# An antibody Fv against a Comamonas DUF2190 family protein

The target is a DUF2190 family protein from Comamonas, and the binder is an antibody Fv. All structures here are computer models, and the effects on binding are predicted from them rather than measured.

Target sequence: MANKFYPKGAQKLLSGAINFSADTIKAVLVPAAYVYSDTHEFLSDLGAVVGAAVELQNKVVTGGVFDADDISFGAVAAGSTVKAIALFKDTGSAATSPLLAYYDVVTGFPFSTNGSEVSTPWSDGPAKILSLV

Starting design: VH: QVQLQQSGPRLVRPSQTLSLTCAISGDSISSEGVLWSWIRQSPSRGLEWLGRTVVYEEVRNDYAVSVKSRITVNPDTSRNQFTLQLNSVTPEDTALYYCARALETEETFSEYFDYWGQGTLVTVSS VL: QSALTQPASVSGSPGQSITISCTGTSSDVGGLSYVSWYQQHPDKAPKVLLYENSKRPSGVSSRFSGSKSGNTASLTISGLQAEDQADYHCSSFLPGSTWVFGGGTKLTVL

Computed backbone of the complex, before any changes:
Amino acid sequence: MANKFYPKGAQKLLSGAINFSADTIKAVLVPAAYVYSDTHEFLSDLGAVVGAAVELQNKVVTGGVFDADDISFGAVAAGSTVKAIALFKDTGSAATSPLLAYYDVVTGFPFSTNGSEVSTPWSDGPAKILSLV
Amino acid sequence: QVQLQQSGPRLVRPSQTLSLTCAISGDSISSEGVLWSWIRQSPSRGLEWLGRTVVYEEVRNDYAVSVKSRITVNPDTSRNQFTLQLNSVTPEDTALYYCARALETEETFSEYFDYWGQGTLVTVSS
Amino acid sequence: QSALTQPASVSGSPGQSITISCTGTSSDVGGLSYVSWYQQHPDKAPKVLLYENSKRPSGVSSRFSGSKSGNTASLTISGLQAEDQADYHCSSFLPGSTWVFGGGTKLTVL
Repeated sequence: MANKFYPKGAQKLLSGAINFSADTIKAVLVPAAYVYSDTHEFLSDLGAVVGAAVELQNKVVTGGVFDADDISFGAVAAGSTVKAIALFKDTGSAATSPLLAYYDVVTGFPFSTNGSEVSTPWSDGPAKILSLV
Repeated sequence: QVQLQQSGPRLVRPSQTLSLTCAISGDSISSEGVLWSWIRQSPSRGLEWLGRTVVYEEVRNDYAVSVKSRITVNPDTSRNQFTLQLNSVTPEDTALYYCARALETEETFSEYFDYWGQGTLVTVSS
Repeated sequence: QSALTQPASVSGSPGQSITISCTGTSSDVGGLSYVSWYQQHPDKAPKVLLYENSKRPSGVSSRFSGSKSGNTASLTISGLQAEDQADYHCSSFLPGSTWVFGGGTKLTVL
């Protein structure tokens, strides 16, 4: 599974500005029109997203590995193509919510929304959601 | 009631720095869900977004590619205002300059400009 | 990046309906993009009419409506009134936290 840190998100993690355990971490579905860039730093840099953001629950950080409960985005209106998931720290505004990670190698992606529930099980492998080791 | 009051020189010589100030009343520059922008208008290019600032733990600025090498937007939380500095101006920078507040929508995170300053016509001429 | 395309002018008579187009690409008008519309009277700052393609802020008349199909957004003004004579601008918020505006449309009420 190819995971990609946003460089500015990794910078904030390494400097202690982001704490996966204490901070509110959310996921969003990223539309096909978005093009990843190393210069993107905040949630507003995605532009439009598909559906609502979902908060990660029961977060665990152990030995440099981050995990959490699997999430559901609920029913997502038809008519969008989703190519990725992005993680971000929620600060109350998309303009100031740091982007953390971008996942475009996900089972079943890309896909078109059809009004049905969209769920994403996180990896059960040793890297879980994110691993620094 | 939110009001944006602009001030600054109306005539600037080529190669100098254009500098404008936007004073905010009825809102705080650091309010959540709002962003502060500079937009200009000319007959040849219409409305053109130049850049924005948002105040959070650190200042975040975003600038239009066309001016990114020459522009700075500075918030001043103690005076509840923000400034535009545009370096190395040419006659093509002659325009009517506006400051504006953008609202971020909760559902989609899209933004729109709900309050605008009165406008400042800046002429760049020798 | 690329400017949004609007007609330079449109005209209509009182009581008619008129539509102003805003054409771009799938990355700025099409898809999930959100278009907003601004009215600007002479010597005045713009005033928002619509956001998120079709939503009206409080205080904006229901005579103003919006839609989007493919890569074209549309502003429709029904029941045209003399005070609707103004310039109209579309805009879109783009990935990378940037904005683009259309060239503007002058509406003349005959």

Numbering is sequential along each chain. The starting design sits mainly on two stretches of the target. Along F42 to V50, heavy R52, heavy R60 and light S97 hydrogen-bond to target S44, and the latter two also engage D45, while heavy F109 and light L32, Y34 and P95 cover nearby nonpolar residues. The target loop from T91 to T96 meets heavy L35, V54, Y56 and E104. Each variant is compared with the working design, the best one so far.

## Light S97R

Light S97, in CDR-L3, hydrogen-bonds to target S44 and to both the side chain and backbone of D45. The predicted effect of S97R on binding is negative, and serine stays. The variant cannot be placed reliably, but arginine may be too long to reproduce these close polar contacts.

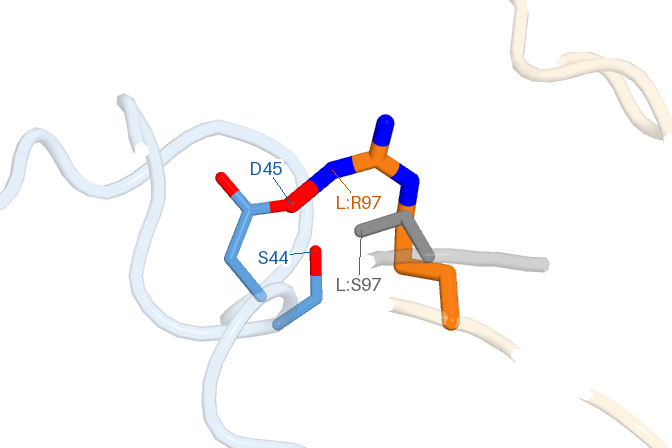
Light S97R near target S44 and D45, with the old side chain gray, the new one orange and the target residues blue. Here and below, any dashes link polar atoms that lie close in one sampled model; the text follows the consensus of the predictions, so the two can differ.

## Heavy V54Q/F109L with light L32I

Heavy V54 touches target T96, heavy F109 lies against L43, V49 and A94, and light L32 covers P31 and V50. Applied to this binder, the combination is predicted to be highly detrimental to binding, and it is dropped. No dependable complex emerges, so the loss cannot be traced to any one change.

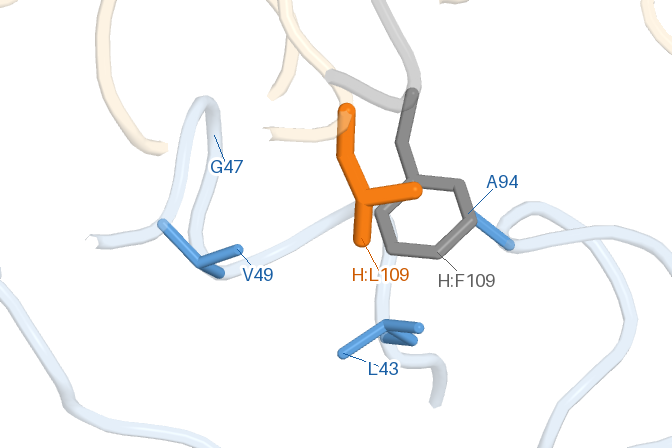
Heavy F109L with target L43, G47, V49 and A94.

## Heavy L35W/E104T

Heavy L35 rests against target A95, and heavy E104 hydrogen-bonds to S93 and the backbone of A94. From what the model says, the pair likely diminishes binding greatly, and neither change is kept. The bound geometry is uncertain. Crowding by tryptophan and the shorter reach of threonine are both possible causes.

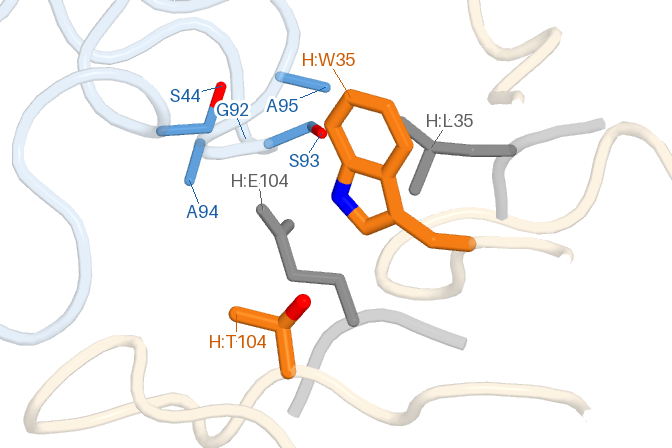
Heavy L35W/E104T with target S44 and G92 to A95.

## Heavy Y56L/E104R with light S97R

Heavy Y56 contacts target T91 and T96, heavy E104 engages S93 and A94, and light S97 bonds to S44 and D45. The modelled interaction loses much strength against the working design, which stands. No trustworthy pose results, although disturbing both target stretches at once could account for the size of the loss.

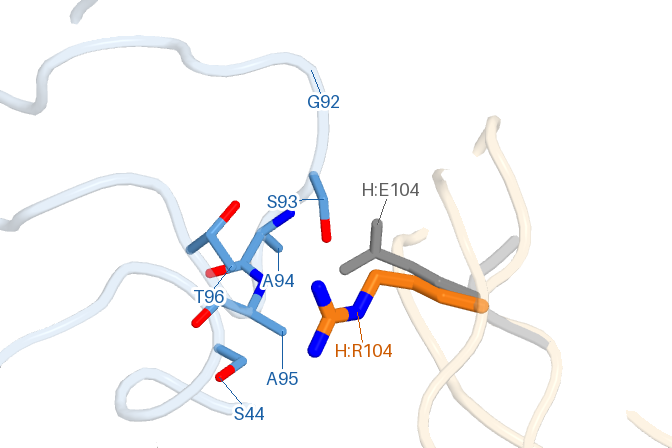
Heavy E104R, laid onto the earlier design's pose, with target S44 and G92 to T96.

## Heavy E107Y

Heavy E107, in CDR-H3, has no consistent partner on the target. The prediction flags E107Y as possibly making no difference to affinity, and it is not adopted. The tyrosine reaches target A52, and heavy E57 gains contact with T91. These additions may be too peripheral to matter.

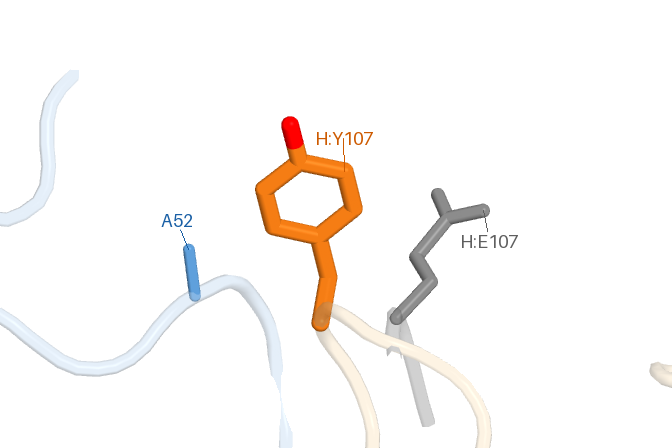
Heavy E107Y beside target A52.

## Heavy G33K

Heavy G33, in CDR-H1, only grazes target S93. The computed effect of G33K on binding is strongly positive, and the variant becomes the working design.

K33 lies against target G92 and hydrogen-bonds to its backbone, while its own backbone bonds to S93. Heavy Y56 gains a bond to the T91 backbone and contacts with G92 and S93, though heavy E104 loses its bond to S93. A glycine leaves the target's main chain accessible to a long donor such as lysine, and the gain probably reflects a closer fit along this whole loop.

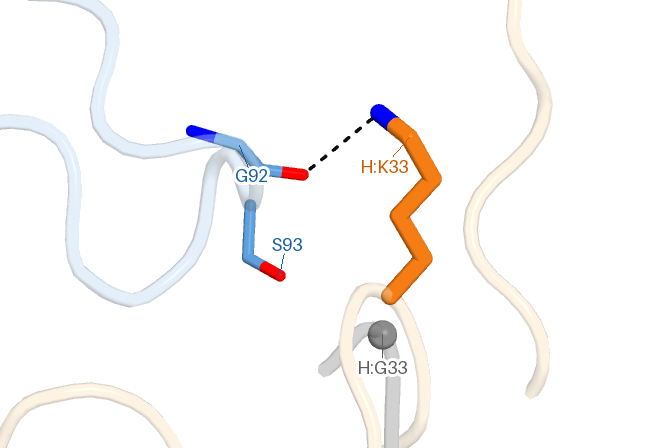
Heavy G33K with target G92 and S93.

## Heavy E57S with light S97R

Heavy E57 touches target T91, and light S97 bonds to the side chains and backbones of S44 and D45. The pair is predicted to be detrimental to binding and is set aside. Heavy S57 only skims the target, and heavy R52 loses its bond to S44. Light R97 forms a salt bridge with D45, but this apparently fails to repay the lost hydrogen bonds and packing.

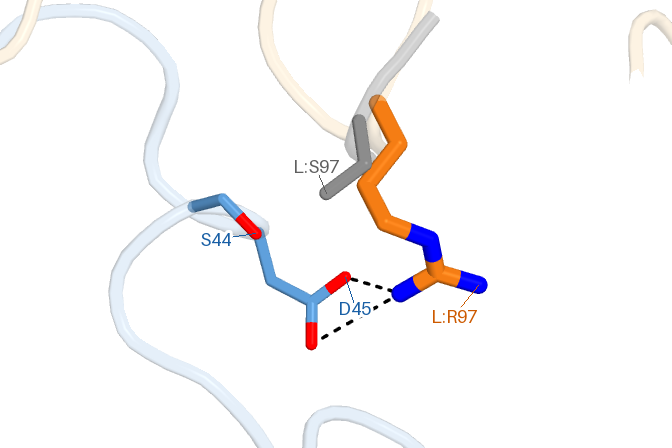
Light S97R with target S44 and D45.

## Light P95F

Light P95, in CDR-L3, nestles against target Y34 and L46. According to the model, P95F likely weakens binding by a wide margin, so proline remains. Despite its size, phenylalanine loses both contacts and merely brushes target G47. The site seems to suit proline's compact ring and constrained backbone.

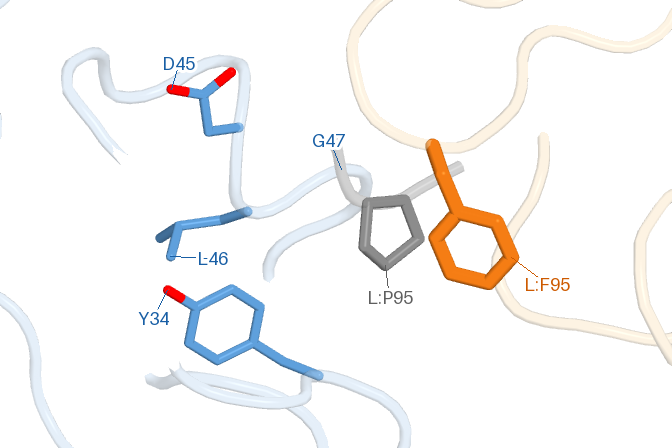
Light P95F with target Y34, D45, L46 and G47.

## Light S33L

Light S33, in CDR-L1, makes no lasting contact with the target. The predicted interaction of the S33L variant gains strength over the working design, and the change is carried forward. Leucine settles against target P31 and A48, while heavy V54 loses contact with T96. Covering a nonpolar patch that the small, polar serine leaves unused is the likely benefit.

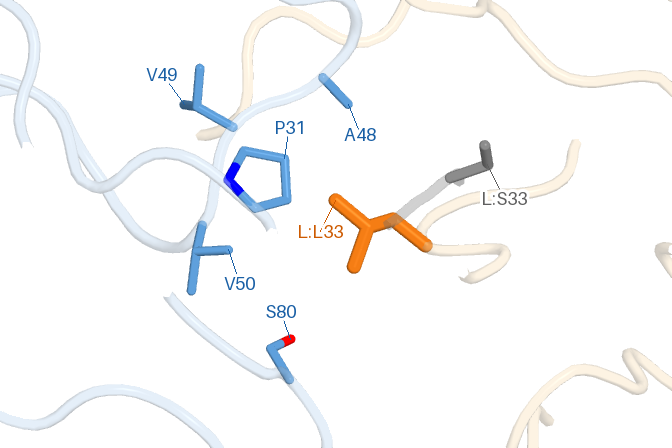
Light S33L with target P31, A48, V49, V50 and S80.

## Heavy R60K with light G96Y

Heavy R60, in CDR-H2, touches target F42, bonds to S44 and the A95 backbone, and forms a salt bridge with D45. Light G96 shares a main-chain hydrogen bond with D45. The model flags a possible affinity loss, and the pair is not kept.

K60 retains only the F42 contact. Y96 keeps the main-chain bond and reaches target H40, while heavy K33 and Y56 lose bonds to S93 and T91, respectively. This variant alone cannot show which change is costly.

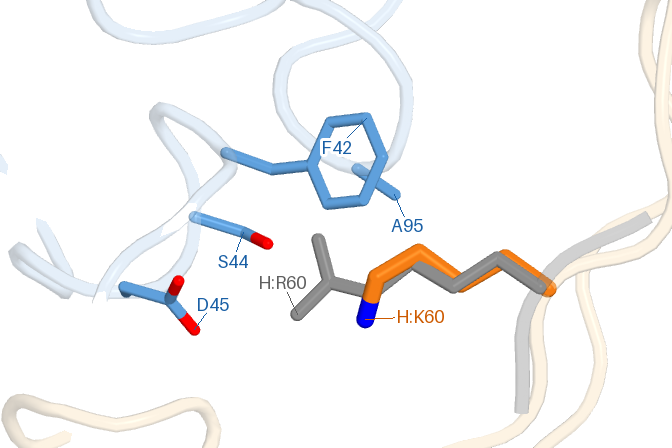
Heavy R60K with target F42, S44, D45 and A95.

## Heavy V34I/A102I with light Y34A

Heavy V34 and A102 have no regular target contact, whereas light Y34 leans on target A48. The predicted effect on binding is positive, and all three changes enter the working design.

Neither isoleucine engages the target, and light A34 scarcely reaches A48. Elsewhere, heavy L35 and V54 regain contact with target A95 and T96. Repacking within the antibody may seat its loops better, but no single change can take the credit.

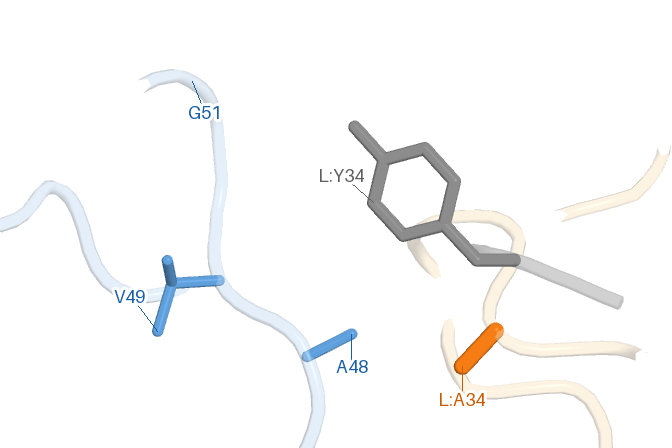
Light Y34A with target A48, V49 and G51.

## Light P95G

Light P95 still sits against target Y34 and L46. Applied to this binder, P95G is expected to harm binding, and proline is retained. Glycine makes only glancing contact with target D45 to G47. Since both a larger and a smaller residue fare worse, proline probably contributes through its particular shape and rigidity.

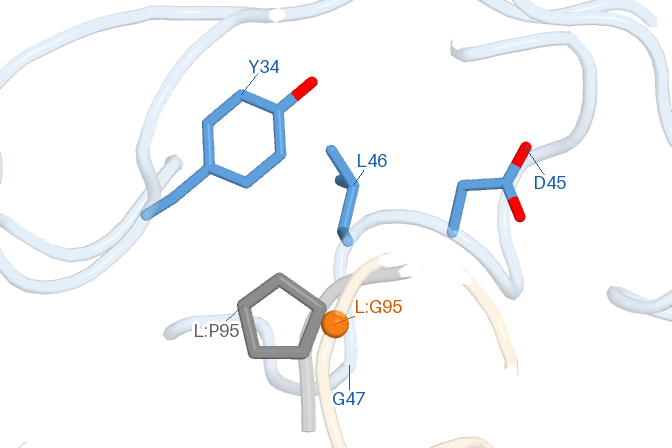
Light P95G with target Y34 and D45 to G47.

## Heavy F109R

Heavy F109, in CDR-H3, lies among target L43, V49, A53 and A94. The model suggests that F109R likely has little effect on binding, so phenylalanine stays. Arginine keeps all but the A53 contact and forms a salt bridge with target D90, but it also approaches the like-charged target K26. Its aliphatic stem may stand in for the ring while the charge effects roughly cancel.

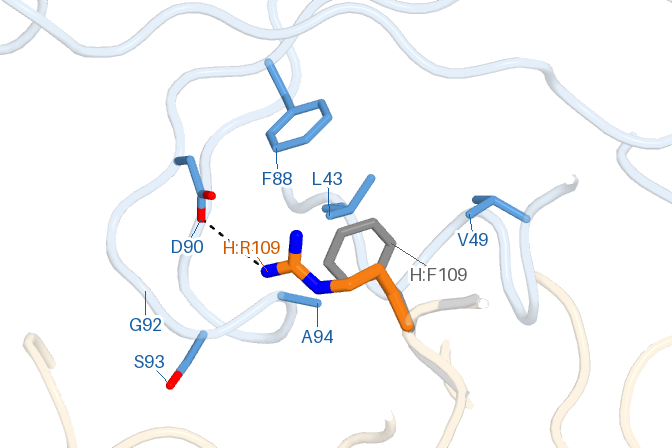
Heavy F109R with target residues including L43, V49, D90 and A94.

## Heavy R60W with light G96Y

Heavy R60 spans target F42, S44, D45 and A95, and light G96 bonds to the D45 backbone. The computed interaction loses a great deal of strength against the working design, and the variant is discarded.

W60 touches only F42, and Y96 loses the main-chain bond. Heavy K33, R52 and Y56 also lose hydrogen bonds to the target. Two bulky rings in this region plausibly displace the wider interface.

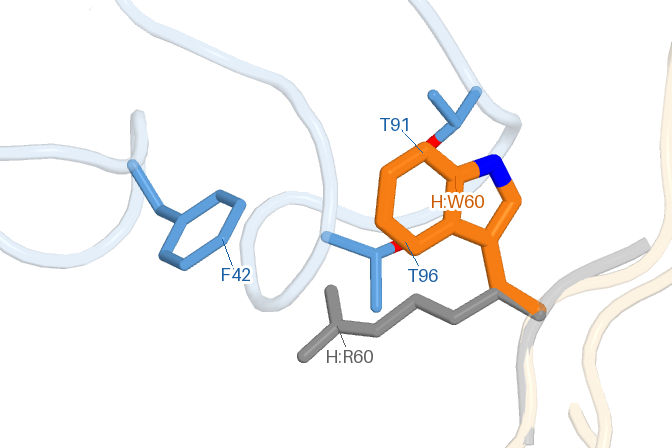
Heavy R60W, with the old binder laid onto the new pose, near target F42, T91 and T96.

## Heavy L103K with light W99H

Neither heavy L103 nor light W99 holds a stable contact with the target. The prediction flags a possible affinity gain, and both changes join the working design. The new residues also stay off the target, although heavy K33 picks up packing with target G92 and heavy E57 with T96. The effect appears indirect, and the contacts do not reveal its source.

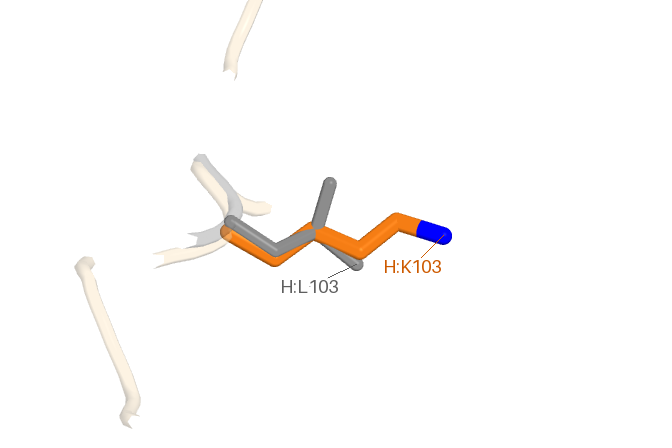
Heavy L103K, with no target residue close enough to be drawn.

## Heavy R60K

Heavy R60, still engaging target F42, S44, D45 and A95, now changes alone. The predicted effect of R60K on binding is about neutral, and arginine stays. Lysine again keeps only the F42 contact, so arginine's polar bonds seem less important than they look. This points toward light G96Y in the earlier paired losses, although the working design has since changed.

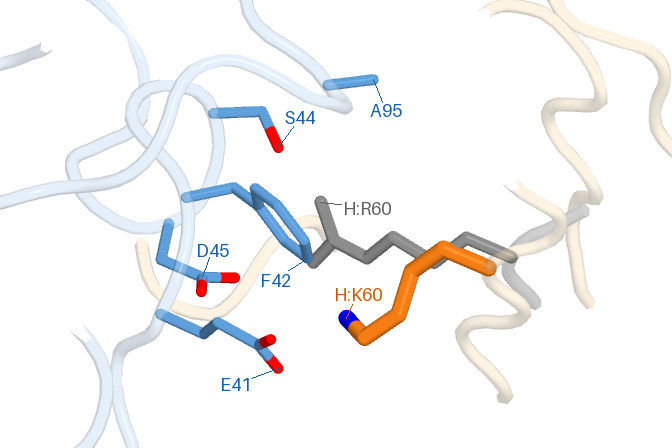
Heavy R60K with target E41, F42, S44, D45 and A95.

## Heavy E32T/F109Y

Heavy E32 touches target G92, and heavy F109 covers L43, V49, A53 and A94. Together the changes are predicted to be roughly neutral for binding, and they are not adopted. T32 hydrogen-bonds to S93 and the G92 backbone, while heavy K33 loses its packing with G92. Y109 exchanges target V49 for V28. The gains and losses may simply balance.

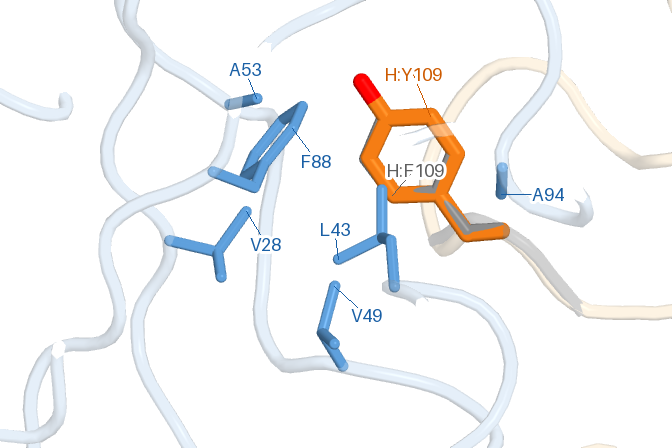
Heavy F109Y with target V28, L43, V49, A53, F88 and A94.

## The final design

The best design carries heavy G33K/V34I/A102I/L103K and light S33L/Y34A/W99H. It is predicted to bind far better than the start, and its interface is modelled with confidence.

Final design: VH: QVQLQQSGPRLVRPSQTLSLTCAISGDSISSEKILWSWIRQSPSRGLEWLGRTVVYEEVRNDYAVSVKSRITVNPDTSRNQFTLQLNSVTPEDTALYYCARIKETEETFSEYFDYWGQGTLVTVSS VL: QSALTQPASVSGSPGQSITISCTGTSSDVGGLLAVSWYQQHPDKAPKVLLYENSKRPSGVSSRFSGSKSGNTASLTISGLQAEDQADYHCSSFLPGSTHVFGGGTKLTVL

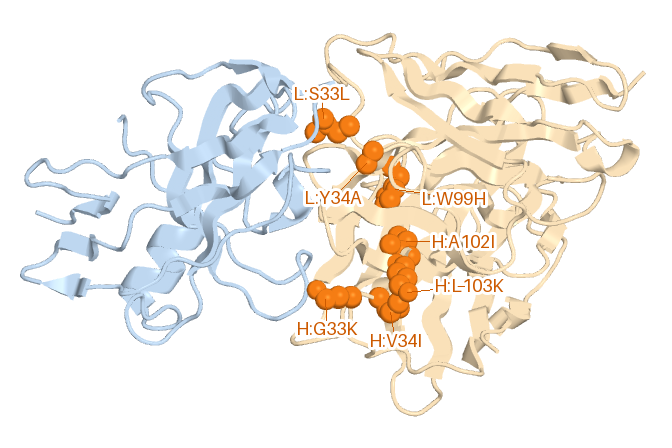
The whole final complex, with the target pale blue, the binder pale orange and the side chains that differ from the start as orange spheres.

## What this target wants from a binder

At the target's T91 to T96 loop, the predictions favor hydrogen bonds to the main chain. Lysine at heavy 33 gives the clearest gain, alongside heavy Y56 and E104. Around target S44 and D45, they favor a compact CDR-L3, with proline at light 95, glycine at 96 and a small hydrogen-bonding serine at 97, joined by heavy R52.

The nonpolar patch at target P31, A48 and V50 suits leucine at light 33. The patch around L43 and A94 appears to want substantial nonpolar surface at heavy 109, which phenylalanine, arginine and probably tyrosine can supply. Heavy 60 accepts arginine or lysine. Grouped changes largely outside the interface also help, though their individual roles are unresolved.

The predictions argue against replacing light P95 with phenylalanine or glycine, against arginine at light 97, and probably against tyrosine at light 96. Changes at heavy 35, 54, 56 and 104 and light 32 call for caution, although they fare poorly only in combinations and are untested alone. An added contact or salt bridge does not by itself improve predicted binding, and must be weighed against what it displaces.